# Reading a minibinder's interface with a Campylobacter DUF115 protein

The surface covered here was a long, mostly helical stretch of a Campylobacter DUF115 domain-containing protein, rich in leucines and aromatic rings and dotted with charges. A 68-residue minibinder lay along it with two helices. All structures and outcomes below were computed, not measured in any assay.

Target (possibly one domain of the protein): MCREEFELKLKEAGFKNEREFAEKIQMEEKKIQAYLEKNKFPNYFNFLFECLISLKDKNIENLRKNEDGNLKLRLKILKEENKNLIEEFHRLKNVVKE

Starting binder: HREIRELARIYQRIERKIERIERRPSGSSEEEKLLEILFYTLIQRRILKLMIRGVRRAAEEDEEEAEQ

Predicted starting complex, target first:
Amino acid sequence: MCREEFELKLKEAGFKNEREFAEKIQMEEKKIQAYLEKNKFPNYFNFLFECLISLKDKNIENLRKNEDGNLKLRLKILKEENKNLIEEFHRLKNVVKE
Amino acid sequence: HREIRELARIYQRIERKIERIERRPSGSSEEEKLLEILFYTLIQRRILKLMIRGVRRAAEEDEEEAEQ
């Protein structure tokens, strides 16, 4: 991902600038500035933007309407899913490093 | 490997953000609080999947080098 692609993706995801993006995704702005200077961003940025654009396109209002009364349940399921993914990551990392 | 470490850092920062949101008084904004947490938790799921893909890809590359 080059700078021009990054700037296009920022606008597509609805961010005014890289600062707003950094705050939203909890990334250090200095890290983004370093990638801008190199004119090359890691490939995982493409997938992060896909996620952010998908969340924007689905509209938080639609999420609220379709999951009314079930938001707590959806969060519980999702957090359990994330817990399972963390366990899988650690299992895979231990196998690879050994 | 640097990408996996960066993704893990982002994950941890998001986790702290979620904890701060959870500690906020909900009042009349409980639904907005839950939606904000849901948003960050969905991003965390994507990050975890990218980290797992990264570890699997690294393992495949090591096996290919060993066979050559």

Each mutant was built on and compared with the incumbent, the best design so far. Mutations always refer to the binder.

## 1. E6Q, I10A, L38F

E6 hydrogen-bonded to target Y35 and Y44, I10 rested on target M27, and L38 on target L75. In this binder, the mutations sharply reduced predicted binding. F38 reached target L71, R74, L75 and L78, but Q6 lost the hydrogen bonds and A10 had no lasting contact. Those losses, or the ring's bulk, may have been responsible.

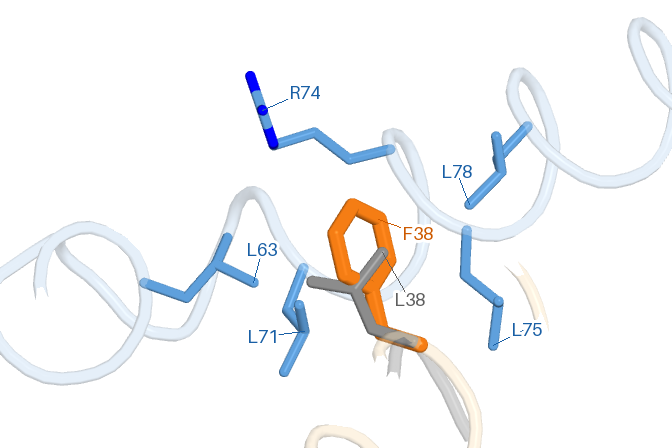
L38F beside target L63, L71, R74, L75 and L78, with the old side chain gray, the new one orange and target residues blue. Throughout, dashed lines are the polar contacts of just the one model drawn; the text goes by what most predictions agree on, which may be fewer bonds.

## 2. L34F, I43T, M51L

L34 lay against target L71 and K72, I43 against target I25, and M51 against target F89. The mutant's predicted binding fell far short of the incumbent's. No reliable complex emerged, so contacts could not explain why.

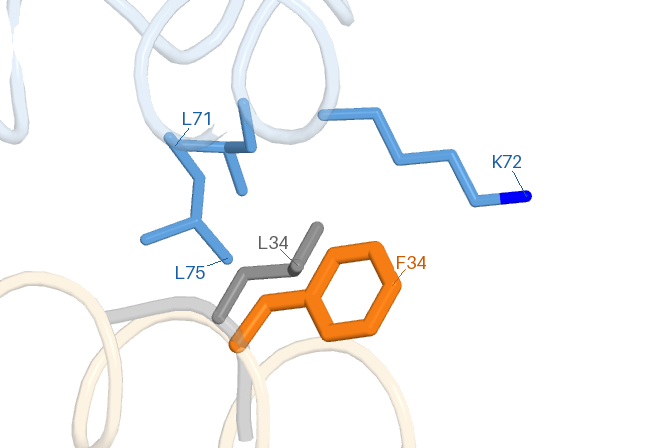
L34F with target L71, K72 and L75.

## 3. E6G, L7F, V55L

Consider changing E6 and L7, both on target Y44, along with V55, on target F89 and L92. This worsened predicted binding. F7 shifted to target F47 and L48, and L55 added target K93, while G6 only grazed Y44. A weaker hold on that tyrosine may have contributed.

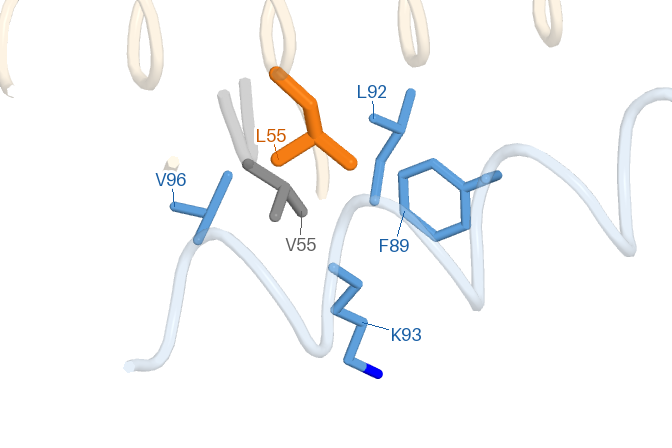
V55L with target F89, L92, K93 and V96.

## 4. L35V, T41H, I43Q

L35 touched target I60, R64 and L71; T41, target L75, L78 and N82; and I43, target I25. Against the incumbent, the prediction came out far worse. The binder could not be placed confidently. Polar glutamine may have suited the greasy site at 43 poorly, though either companion mutation could have been the cause.

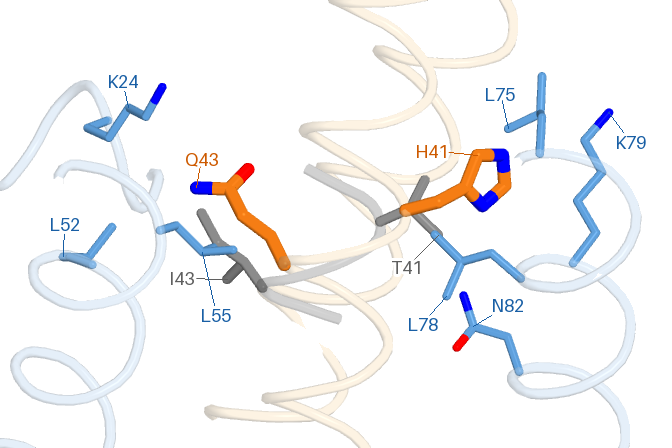
T41H and I43Q with target K24, L52, L55, L75, L78, K79 and N82.

## 5. D62Q

D62, near the binder's C-terminus, had no stable target contact. In this binder, D62Q left predicted binding essentially unchanged. Q62 merely brushed target V96, probably too lightly to matter, and the incumbent stayed.

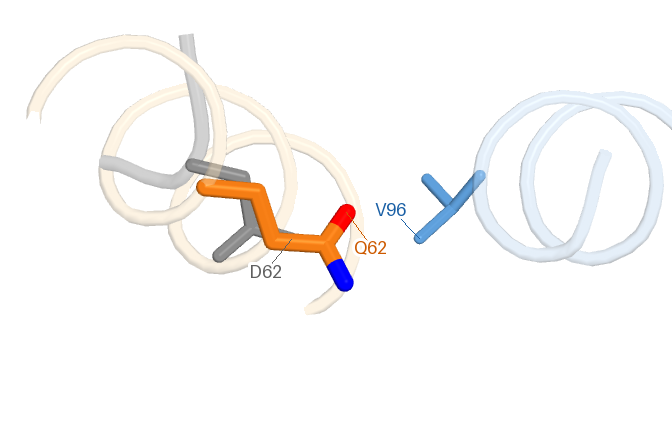
D62Q with target V96.

## 6. E32R, Q44F, R56D

E32 grazed target R64 and Q44 grazed target N82, while R56 formed a salt bridge with target E88 and lay on L92. The mutant greatly underperformed the incumbent in predicted binding. No trustworthy arrangement was found. Both charge reversals could have set like charges together, but that remained conjecture.

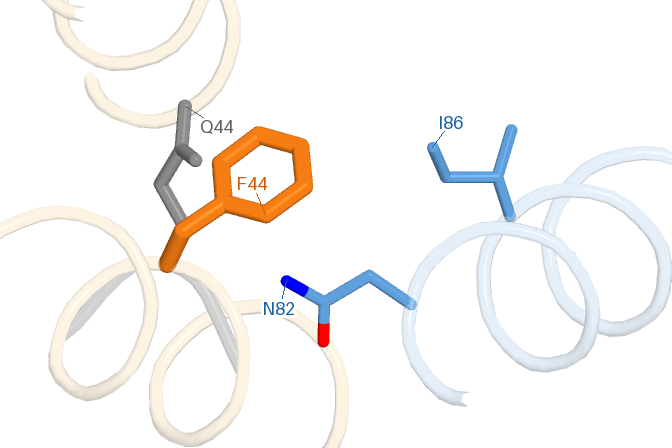
Q44F with target N82 and I86.

## 7. Y11V, E31N, R56H

Take Y11, which skimmed target I86; E31, which touched target L71 and paired with R64 but sat near the acidic D68; and R56, partner of target E88. Mutating them weakened predicted binding. V11 lost contact, N31 barely met L71, and H56 kept only L92. Binder R46 also lost target F47 and E50, so the damage may have been spread out.

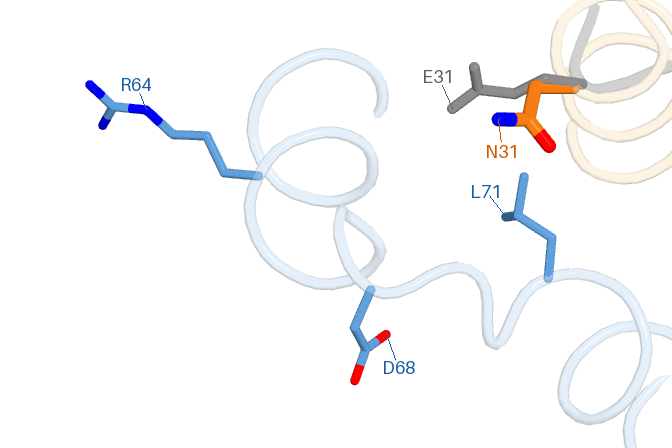
E31N with target R64, D68 and L71.

## 8. E31Q, I43L, A59L

E31 sat between the opposite charges of target R64 and D68, I43 touched target I25, and A59 scarcely reached target V96. The prediction came out better, and this mutant became the incumbent. Q31 hydrogen-bonded to the backbone of target N66, L43 kept I25, and L59 covered target V95 and V96. Relieved repulsion and added hydrophobic contact were both plausible reasons, though neither was isolated.

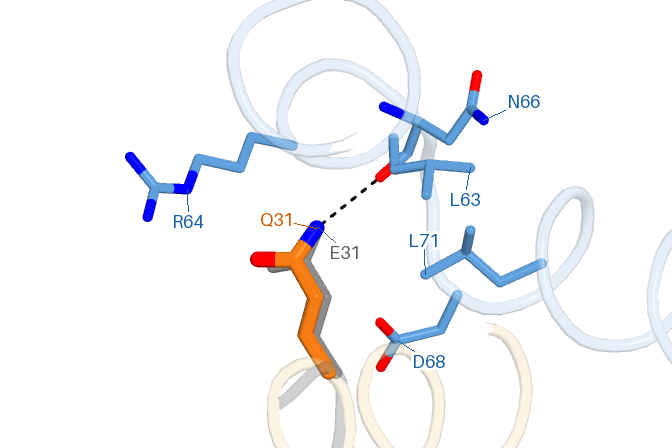
E31Q with target L63, R64, N66, D68 and L71.

## 9. R45N

R45 lay on target L78 and made a salt bridge with E81. In this binder, R45N did not appreciably alter predicted binding and was not kept. N45 retained L78 and hydrogen-bonded to target E81 and N82, while binder K49 took over the salt bridge, which probably compensated.

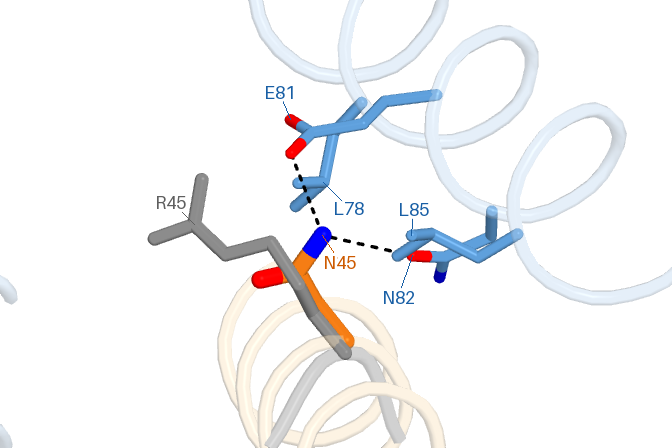
R45N with target L78, E81, N82 and L85.

## 10. I10L, L35M, D62L

I10 touched target M27, L35 met target L63, R64 and L71, and D62 now grazed target V96. The mutant's predicted binding paralleled the incumbent's, and it was set aside. L10 kept M27, M35 contacted target N59, N62 and L71, and L62 settled on V96. Binder L38 lost target L63 and L75, so gains and losses may have cancelled.

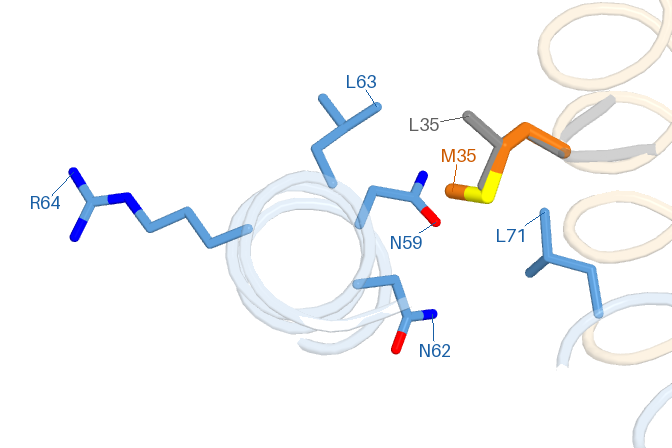
L35M with target N59, N62, L63, R64 and L71.

## 11. L7N, R13L, L43G

Consider replacing L7, on target Y44; R13, hydrogen-bonded to the backbone of target Q26; and L43, on target I25. Predicted binding worsened greatly. No dependable complex was available to inspect, but the mutations removed two hydrophobic side chains and a hydrogen-bond donor, and glycine can also loosen a helix.

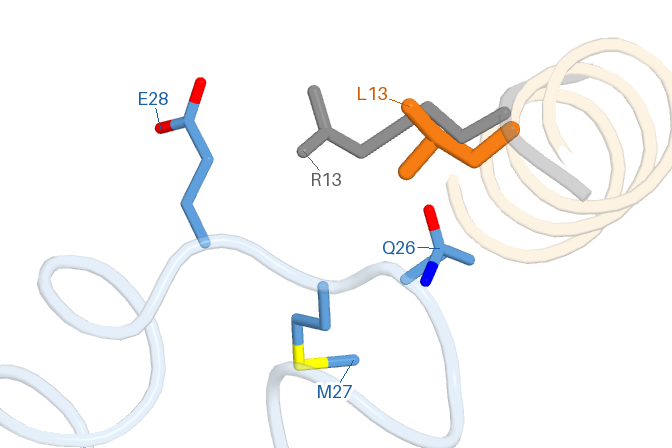
R13L, laid onto the earlier design's pose, with target Q26, M27 and E28.

## 12. E6P, L48S, R56V

E6 made polar contacts with target K31, Y35 and Y44; L48 touched target N82, L85 and I86; and R56 paired with target E88. The prediction came out about level, leaving the incumbent in place. P6 lay on Y44, S48 kept only L85, and V56 brushed target L92. A new salt bridge from binder K17 to target E23 may have helped, but the contacts did not really explain this tolerance.

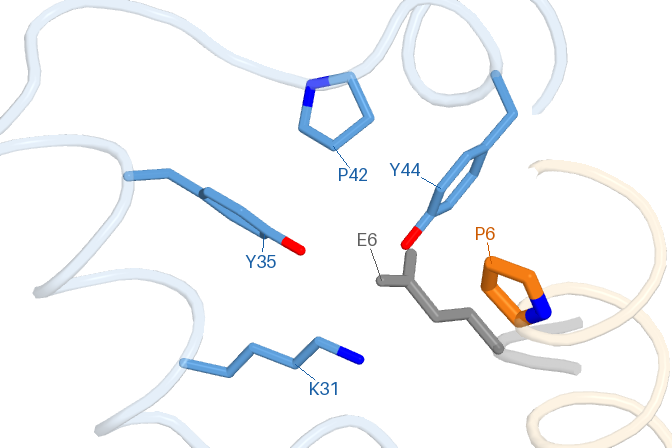
E6P with target K31, Y35, P42 and Y44.

## 13. T41N

T41 rested on target L75 and L78, with a backbone hydrogen bond to N82. In this binder, T41N boosted predicted binding and was carried forward. N41 preserved those contacts and added target K79. Its slightly longer reach probably suited this spot, where leucines met polar residues.

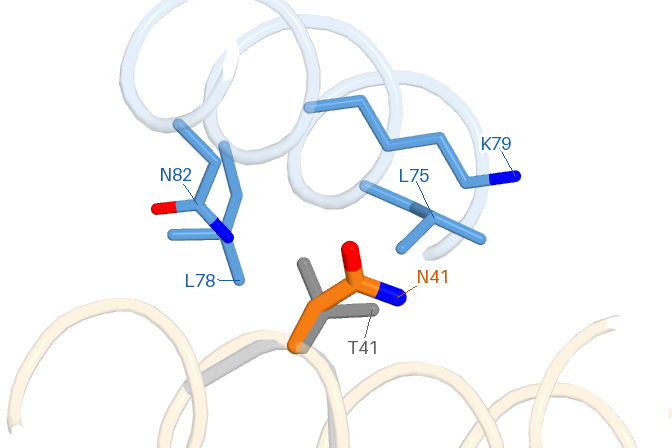
T41N with target L75, L78, K79 and N82.

## 14. R13V, R46Q, R56I

R13 hydrogen-bonded to the backbone of target Q26, R46 lay on target F47 and C51, and R56 paired with target E88. The mutant's predicted binding trailed the incumbent's by a wide margin. V13 still touched Q26 but lost the bond, Q46 lost F47, and I56 lost E88. Since mutant 12 had tolerated losing that salt bridge, positions 13 and 46 were the likelier culprits.

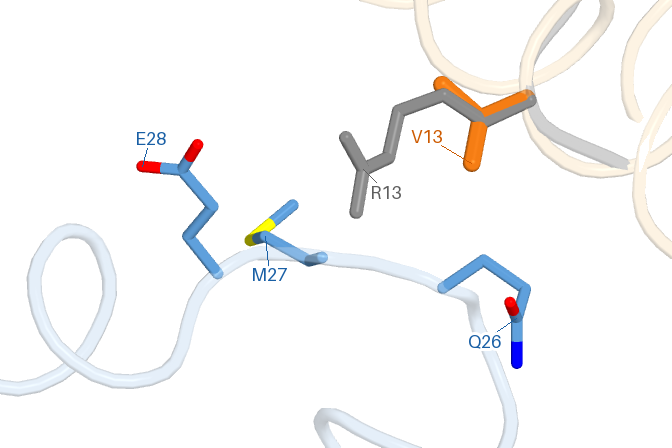
R13V with target Q26, M27 and E28.

## 15. E30Q, L50R, D62Q

Take E30, which grazed target D68 and K72; L50, on target F47; and D62, without a lasting contact. Changing them improved predicted binding, giving a new incumbent. Q30 remained peripheral, R50 spanned target Y44 and F47, and Q62 hydrogen-bonded to the backbone of target K97. Arginine's long chain and flat, charged tip often suit aromatic rings. Still, credit could not be assigned, since D62Q alone had been neutral only in an earlier background.

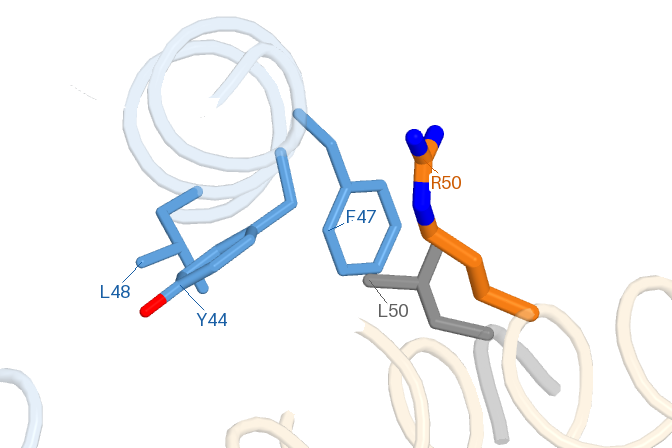
L50R with target Y44, F47 and L48.

## 16. L48I

L48 nestled against target N82, L85 and I86. The prediction for L48I was roughly equivalent, so leucine stayed. I48 touched the same residues, as might be expected from a similarly sized hydrophobe.

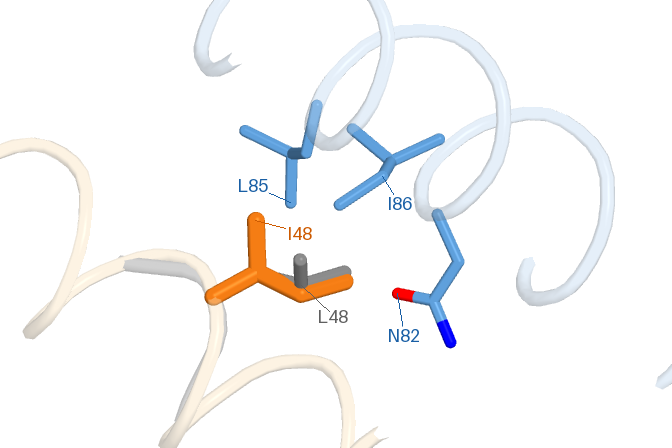
L48I with target N82, L85 and I86.

## What the target wanted

The best design was mutant 15, carrying E30Q, E31Q, T41N, I43L, L50R, A59L and D62Q. Its modelled interface was confident, and it was predicted to bind far better than the start.

Final binder: HREIRELARIYQRIERKIERIERRPSGSSQQEKLLEILFYNLLQRRILKRMIRGVRRALEEQEEEAEQ

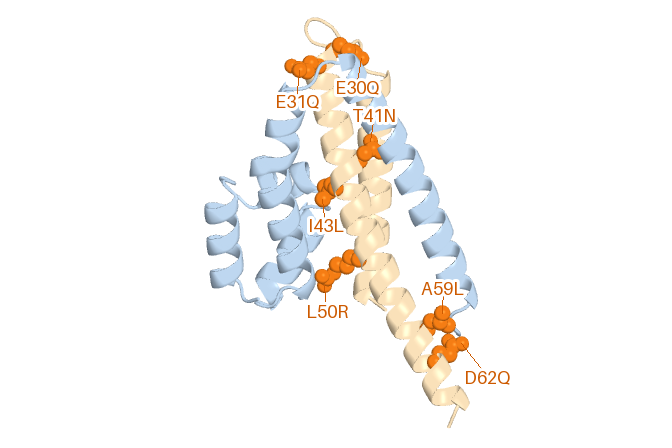
The final complex, with the target pale blue, the binder pale orange and side chains that differ from the start as orange spheres.

The predictions favored a hydrophobic stripe along the binder's second helix. Binder L34, L35 and L38 covered the patch around target L71; F39, L42 and L43 gathered around target L55; and M51, I52, V55 and L59 followed the target from F89 to V96. On the first helix, binder L7 and I10 covered target Y44 and M27.

Around that stripe, the predictions favored asparagine at binder position 41, the clearest single gain. With less certainty, they favored glutamine at 31 and 62 for target backbone bonds, arginine at 13 by target Q26, and arginines at 46 and 50 against target F47. Binder positions 45 and 48 accepted substitutes.

The main things to avoid were a polar residue or glycine at binder position 43 and a hydrophobe in place of R13. Every such mutant had far worse predicted binding, although each carried other mutations too.